The binder covered a surface of a Kurthia dehydratase made of an exposed β-strand and a neighbouring patch of helices and loops. In the starting design, a 66-residue minibinder, the second strand paired with that target strand through backbone hydrogen bonds, while a long helix lay alongside and reached into the patch.

Target sequence: MMVGDTFSAKRIFTRGDVFAFSNITGDFGLLHTMPDSRGRVRVHSLLIASIATKIGGDLNFFSETLDHTFMKAVYTGDEVTCKITITSVTSLDNSFHVEMALIFKNAENETVATGNGSGFIPKNIS

Starting binder sequence: SDLDPDVRLEPNDEDNTVTLSIRLRAKDGGDGVSPEERAKVFNEVAAAAELAYPPTIDGFRARNER

A model of the two together, with the target as the first chain:
């Protein structure tokens, strides 16, 4: 684990995914339930952020701080890529303390969200 | 819990963004709090924020995207 390491994942969100997230959260707002003329609904911002949760799980990342800034709408059928870059690493006895930057982009290479995080990755998994 | 979570939602009308921040601060300096306890508390706070804030985040941005 070193500064500059990158991790990425991508996802296309379906109307089924949005409906499932609405059932989990209780957010049945018209943005997420009333399709546009092309049959699309807006994807919940926190559902978009969940791509980073998958990456964190793959790394066994134990969060200390996290922020997400949401800036552009995503609709069902859009592909979103989350890229995480390690910006700080401190080696501890049994873990790394890491800081990271997150960028979420659509297929047009536009930034839809950004974020920062800090936390711990255990050494004894690898 | 010996942790003091801080959750903030900060809309910015000038750039039409919304920031959700979750930070865990140790009470009284925090030296006795394990990484496992931090992660447990973080997950509980994040789950609560995921239930409480989605309508506010997306509703704010939708109003300002006219």
């Amino acid at each position: 684990m070193m500064v500059g390491d990158t991790f990425s994942a991508k996802r296309i969100f379906t109307r089924g995914d949005v409906f499932a997230f609405s059932n989990i959260t209780g957010d049945f707002g018209l943005l997420h339930t009333m399709p546009d003329s092309r049959g699309r609904v807006r994807v919940h911002s926190l559902l978009i952020a969940s791509i980073a949760t998958k990456i964190g799980g793959d790394l066994n990342f134990f969060s200390e701080t996290l922020d997400h800034t949401f800036m552009k709408a995503v609709y069902t059928g859009d592909e979103v890529t989350c890229k995480i870059t390690i910006t700080s690493v401190t080696s501890l006895d049994n873990s790394f303390h890491v800081e990271m930057a997150l960028i979420f982009k659509n297929a047009e290479n536009e930034t839809v969200a950004t974020g920062n995080g800090s936390g711990f990755i255990p050494k004894n998994i690898s | 819990s010996d942790l003091d979570p801080d959750v903030r939602l900060e809309p910015n009308d000038e750039d039409n963004t919304v920031t959700l921040s979750i930070r865990l601060r140790a009470k009284d300096g925090g030296d006795g709090v394990s990484p496992e306890e931090r992660a447990k508390v973080f997950n509980e706070v994040a789950a609560a924020a995921e239930l409480a804030y989605p309508p506010t985040i997306d509703g704010f941005r939708a109003r300002n995207e006219r």

All structures and binding effects described here were computed, and none was measured experimentally. Each variant was made from the current lead, the best binder up to that point.

## Variant 1: V18M

V18M was predicted to bind more weakly than the starting design. On the binder's strand, V18 had formed a backbone hydrogen bond with target F70, but with methionine no reliable pose emerged. Methionine can make the same backbone bond, so its longer side chain may have been hard to accommodate.

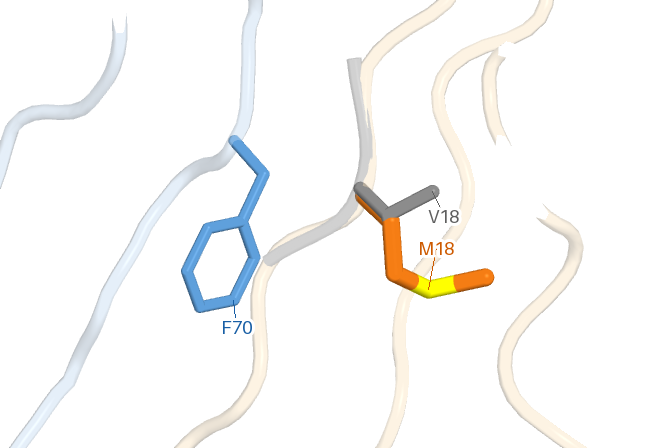
V18M beside target F70, with the old side chain in gray, the new one in orange and the target in blue. In every panel, a dashed line is a polar contact in that particular model; the description keeps to bonds found in a majority of the models.

## Variant 2: L51V

L51V left predicted affinity about the same and was not kept. Leucine on the binder's helix had only grazed target T25, and valine likewise brushed T25 and G26. Elsewhere, binder R38 gained packing against target L66, and binder A47 against T25, without evident benefit.

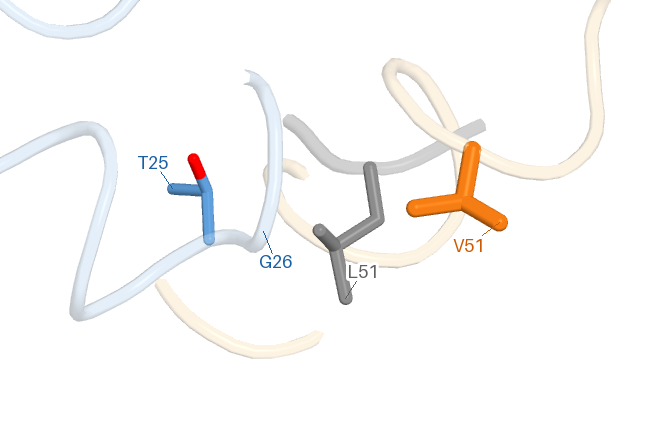
L51V near target T25 and G26, with the old binder laid onto the new pose.

## Variant 3: R38V/L51V

With R38V/L51V, predicted affinity fell. Binder R38, early in the helix, had lightly touched target S63, E64 and F120, and the variant could not be placed confidently. Since L51V alone had been harmless, suspicion fell on R38V, perhaps because it removed a positive charge near the acidic E64.

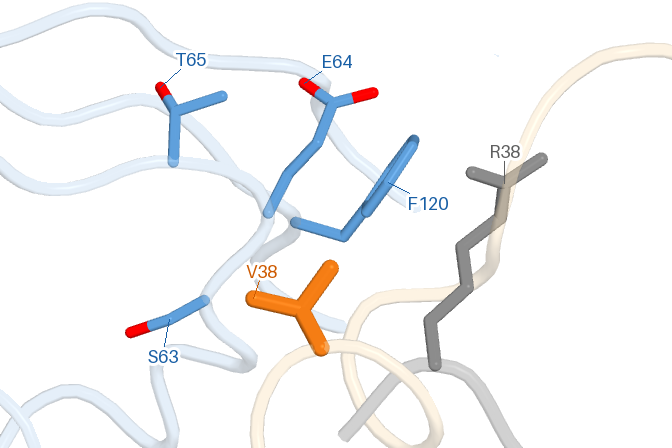
R38V laid onto the earlier pose, near target S63, E64, T65 and F120.

## Variant 4: L20S/P54N

L20S/P54N was expected to be a weaker binder. Binder L20, on the strand, and P54, on the helix, had both rested against target L46, with P54 also meeting target D27. No convincing complex remained. Two polar replacements may have covered the hydrophobic L46 poorly, though their effects could not be separated.

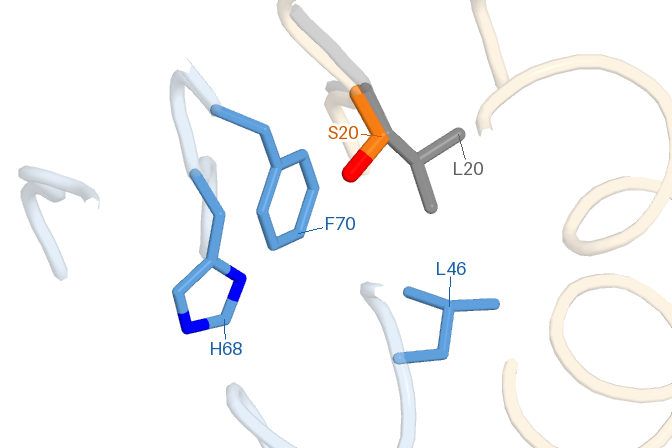
L20S with target L46, H68 and F70.

## Variant 5: V18Q/L20Y

V18Q/L20Y was inferior by the score. The original binder residues had paired with the backbone of target F70 and H68, respectively, whereas the variant had no dependable pose. Side chains two positions apart share a face of a strand, so these larger, more polar replacements may have crowded that face.

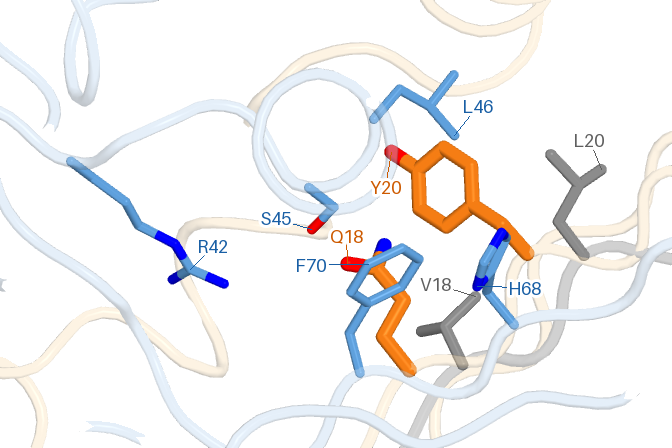
V18Q and L20Y among target R42, S45, L46, H68 and F70.

## Variant 6: I22S

I22S was predicted to be harmful. Binder I22 had hydrogen-bonded to target L66, backbone to backbone, and with serine the binding mode became uncertain. Isoleucine is hydrophobic and β-branched, which favors strands, so it plausibly supported the pairing or the binder's own fold.

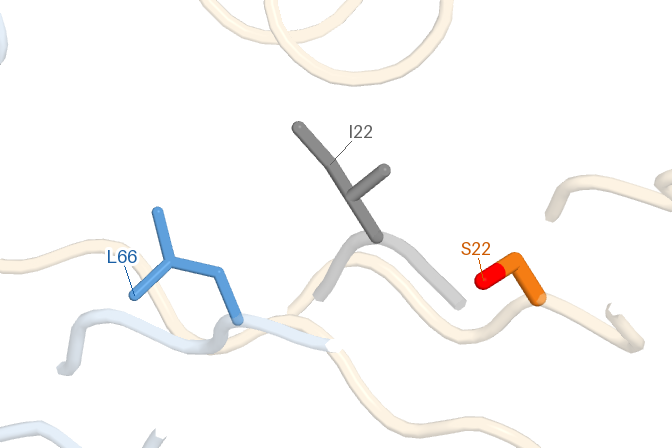
I22S laid onto the earlier pose, beside target L66.

## Variant 7: L20I/R61E

L20I/R61E lowered predicted affinity. Binder L20 had packed against target L46, while R61, late in the helix, had lain along target F70, M71 and K72, hydrogen-bonding to the backbone of the latter two. The variant found no trustworthy placement. Glutamate cannot donate those bonds, but the altered branching at position 20 could equally have been responsible.

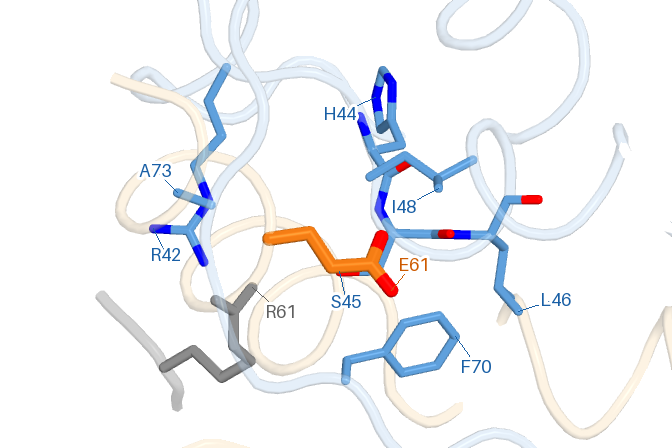
R61E laid onto the earlier pose, near target R42, H44, F70 and A73.

## Variant 8: F42Q/P54L

F42Q/P54L was predicted to bind more weakly. On the binder's helix, F42 had contacted target S63, and P54 had contacted target D27 and L46. The new complex was too uncertain to interpret. Losing an aromatic ring or placing a bulky hydrophobe beside D27 might each have hurt.

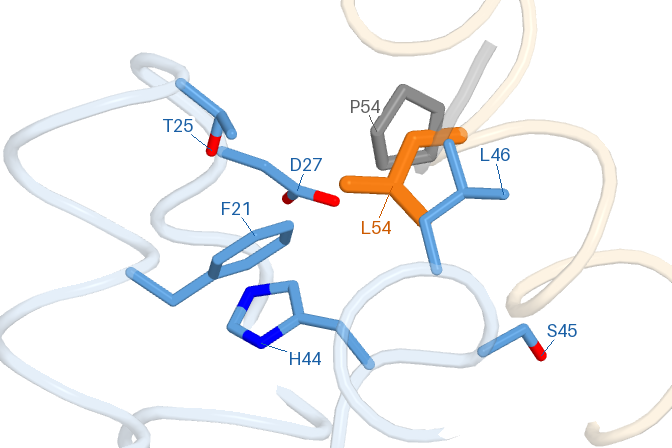
P54L with target F21, T25, D27 and L46.

## Variant 9: R38Q/F42H

R38Q/F42H was also expected to be a weaker binder. Binder R38 and F42, a helical turn apart, had both faced the region around target S63, and their replacements gave no reliable pose. The cost may have come from lost charge, lost hydrophobic surface or both.

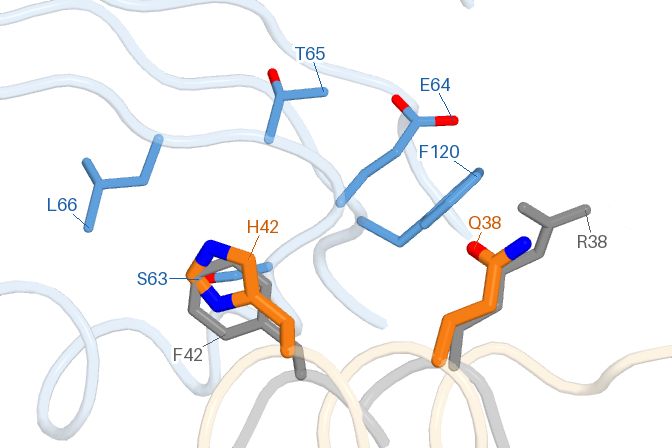
R38Q and F42H laid onto the earlier pose, near target S63, E64, L66 and F120.

## Variant 10: V18A/R61L

V18A/R61L was predicted to be harmless, and the current lead stayed unchanged. Binder A18 kept the backbone bond to target F70. L61 still packed against F70, shedding arginine's hydrogen bonds but also its like-charge proximity to target R42.

Elsewhere, binder R25, D31 and R38 gained contacts with target E64, L92 and F62, respectively, while binder I57 lost its packing against target L46. These gains and losses may have cancelled.

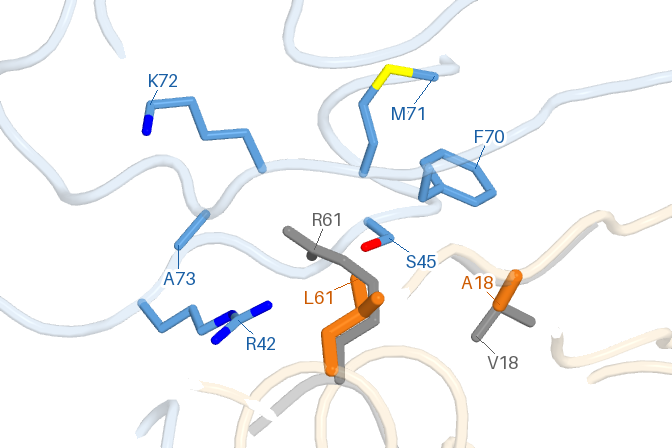
V18A and R61L with target R42, F70, M71 and K72.

## Variant 11: T19I/R61H

With T19I/R61H, predicted affinity fell. On the binder's strand, T19 had packed against and hydrogen-bonded to target T69. Isoleucine lacks threonine's hydroxyl, and histidine lacks arginine's reach toward target M71 and K72. Without a credible pose, neither mutation could be singled out.

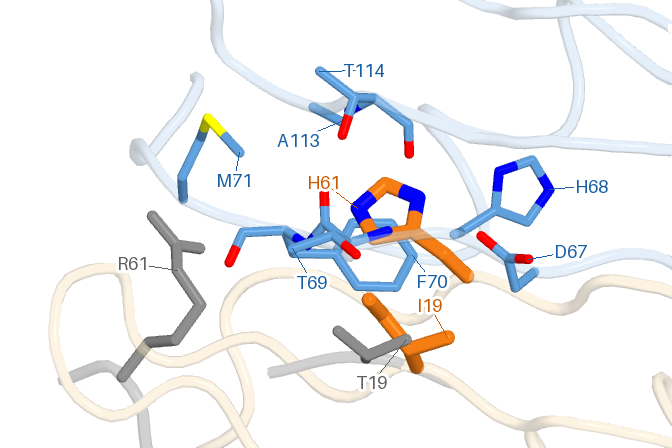
T19I and R61H laid onto the earlier pose, near target D67, T69, F70 and M71.

## Variant 12: L24V

L24V made no appreciable difference to predicted affinity and was set aside. Valine preserved this strand position's backbone bond to target E64, which may explain the tolerance. Packing of binder L20 against target L46, and of binder D58 against target H44, disappeared without a clear penalty.

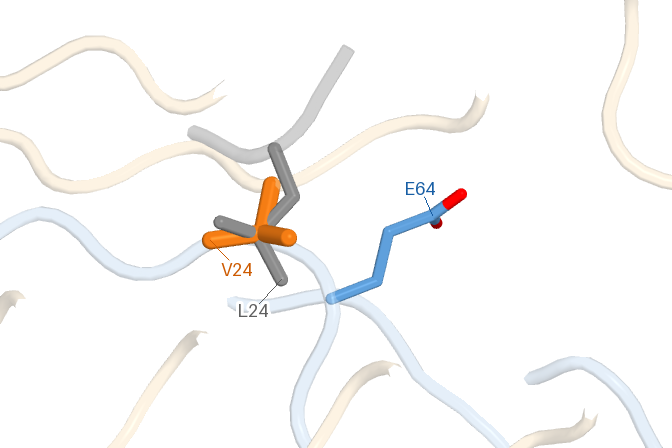
L24V beside target E64.

## Variant 13: L51V/R61L

L51V/R61L was predicted to bind far more tightly and became the current lead. Binder V51 had no persistent target contact, where leucine had grazed T25. L61 again retained packing against target F70, gave up the bonds to M71 and K72, and removed a positive charge near R42. Binder S21 gained a hydrogen bond to target D67, and binder R38 and A46 packed against target L66 and L46, respectively.

Relief of repulsion plausibly contributed. However, L51V alone and R61L alongside V18A had changed little, so the gain had to be credited to the combination.

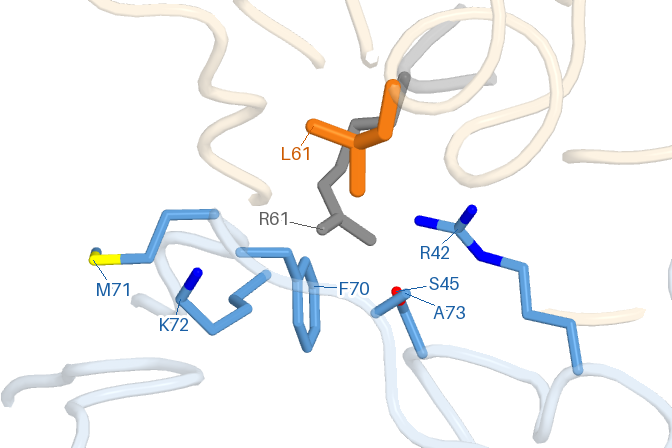
R61L with target R42, F70, M71 and K72.

## Variant 14: I22Q/D31L

I22Q/D31L was far inferior to the current lead by the score. Binder I22 had paired with target L66, and loop residue D31 had rested on target F120. The variant lacked a well-defined pose. This echoed I22S, suggesting that position 22 disfavored polar side chains, although D31L may have shared the blame.

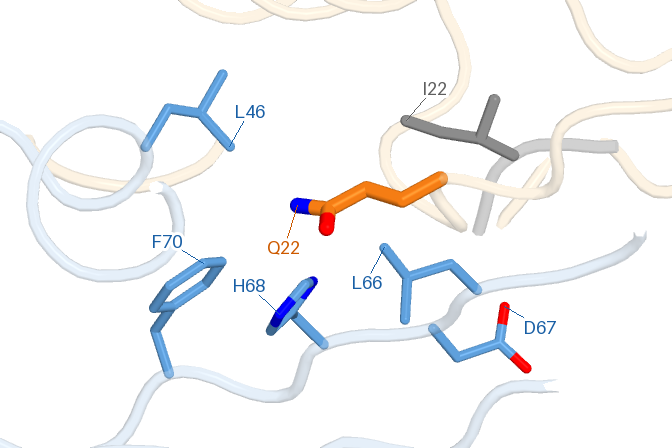
I22Q with target L46, L66, D67 and H68.

## Variant 15: L24V/P55A

With L24V/P55A, predicted affinity rose, and both mutations were carried forward. Binder V24 lost leucine's packing against target S63 but kept the backbone bond to E64. In the current lead, helix residue P55 had made no lasting contact, whereas A55 formed a backbone hydrogen bond to target D27. Alanine has the amide hydrogen that proline lacks, which offered a possible explanation.

The pose also shifted. Binder P35, E36 and R38 gained packing against target F120, F62 and E64, respectively, while binder D31, V33 and S34 lost contacts with target F120, S63 and F62. L24V had been neutral in the starting design, which pointed toward P55A without isolating it.

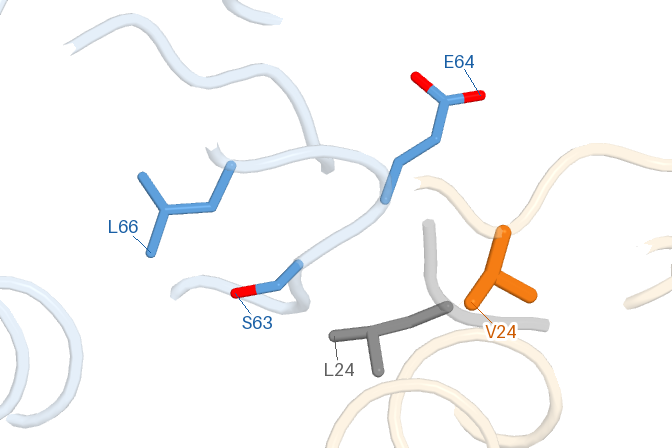
L24V with target S63, E64 and L66.

## Variant 16: P54S

P54S was expected to be a stronger binder and became the current lead. Proline had packed against target T25, D27 and L46. Serine kept only the D27 contact but added a hydrogen bond to it. Meanwhile, binder E50 settled against target F21 and L46, and V51 against T25, although binder R38 lost a salt bridge to target E64.

A small hydroxyl side chain apparently suited the acidic D27 while its neighbours took over the packing. The larger asparagine and leucine had fared poorly here, but only alongside other mutations in an earlier design.

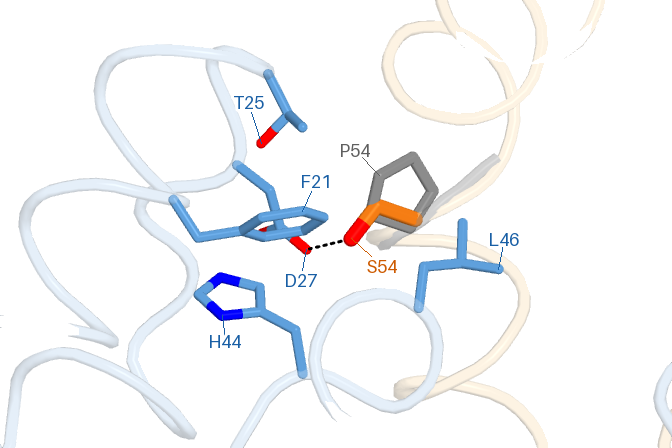
P54S with target F21, T25, D27, H44 and L46.

## Variant 17: V18A/A39G

V18A/A39G left predicted affinity essentially level and was not adopted. Binder A18 maintained the backbone bond to target F70. On the helix, A39 had packed against target F62, whereas glycine only skimmed F62 and S63. Trimming both side chains together seemed tolerable.

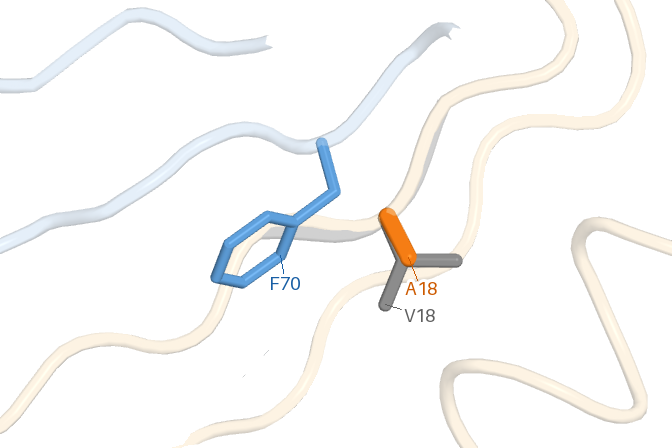
V18A beside target F70.

## Variant 18: V18N/P35M

V18N/P35M was predicted to bind far more weakly and was discarded. Binder N18 still paired with target F70, and M35, at the start of the helix, kept proline's packing against target F62 and F120 while adding P122. Binder R38 regained its salt bridge to target E64, and L61 reached target M71. These contacts did not explain the loss. Asparagine's low strand propensity or the removal of a helix-initiating proline may have mattered.

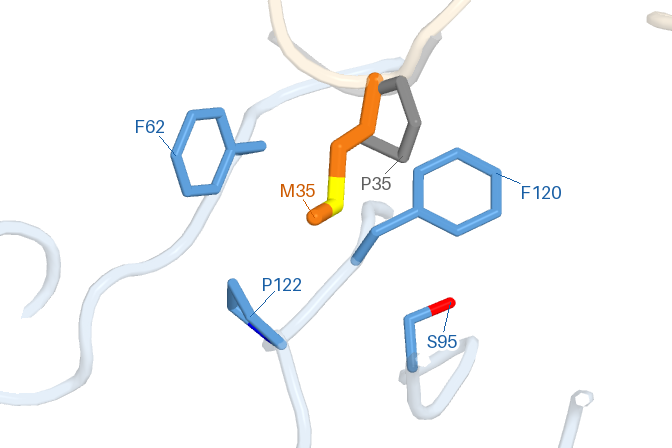
P35M with target F62, S95, F120 and P122.

## What the target wanted

The best design was variant 16, which carried L24V/L51V/P54S/P55A/R61L. It had a confidently modelled interface and was far superior to the start by the score.

Final binder sequence: SDLDPDVRLEPNDEDNTVTLSIRVRAKDGGDGVSPEERAKVFNEVAAAAEVAYSATIDGFLARNER

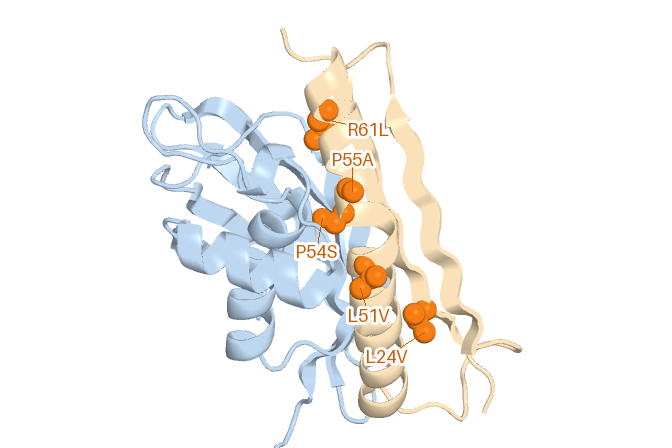
The final complex, with the target in pale blue, the binder in pale orange and the side chains that differ from the start as orange spheres.

The predictions favored a binder strand whose positions 18, 20, 22 and 24 paired with the backbone of target F70, H68, L66 and E64. Aliphatic side chains suited it: valine or alanine at 18, leucine at 20 against target L46, isoleucine at 22, and valine or leucine at 24. Polar binder residues alternated with these, T19 bonding to target T69, S21 and R23 to D67, and R25 to E64.

Along the helix, the favored design placed P35 against target F62 and F120, and R38 and F42 against the target strand. Farther on, the predictions preferred small hydrogen-bond donors near target D27, serine at 54 and an alanine backbone at 55, and an uncharged leucine at 61 against target F70, together with valine at 51. Binder I57 packed against target L46 and F70, D58 bonded to H32 and S45, and loop residue E65 formed a salt bridge with R42, although these positions were never varied.

The predictions argued most directly against methionine at 18 and serine at 22. With less certainty, because the evidence came from paired mutations, they also discouraged polar residues at 18 and replacement of binder L20, P35, R38 or F42.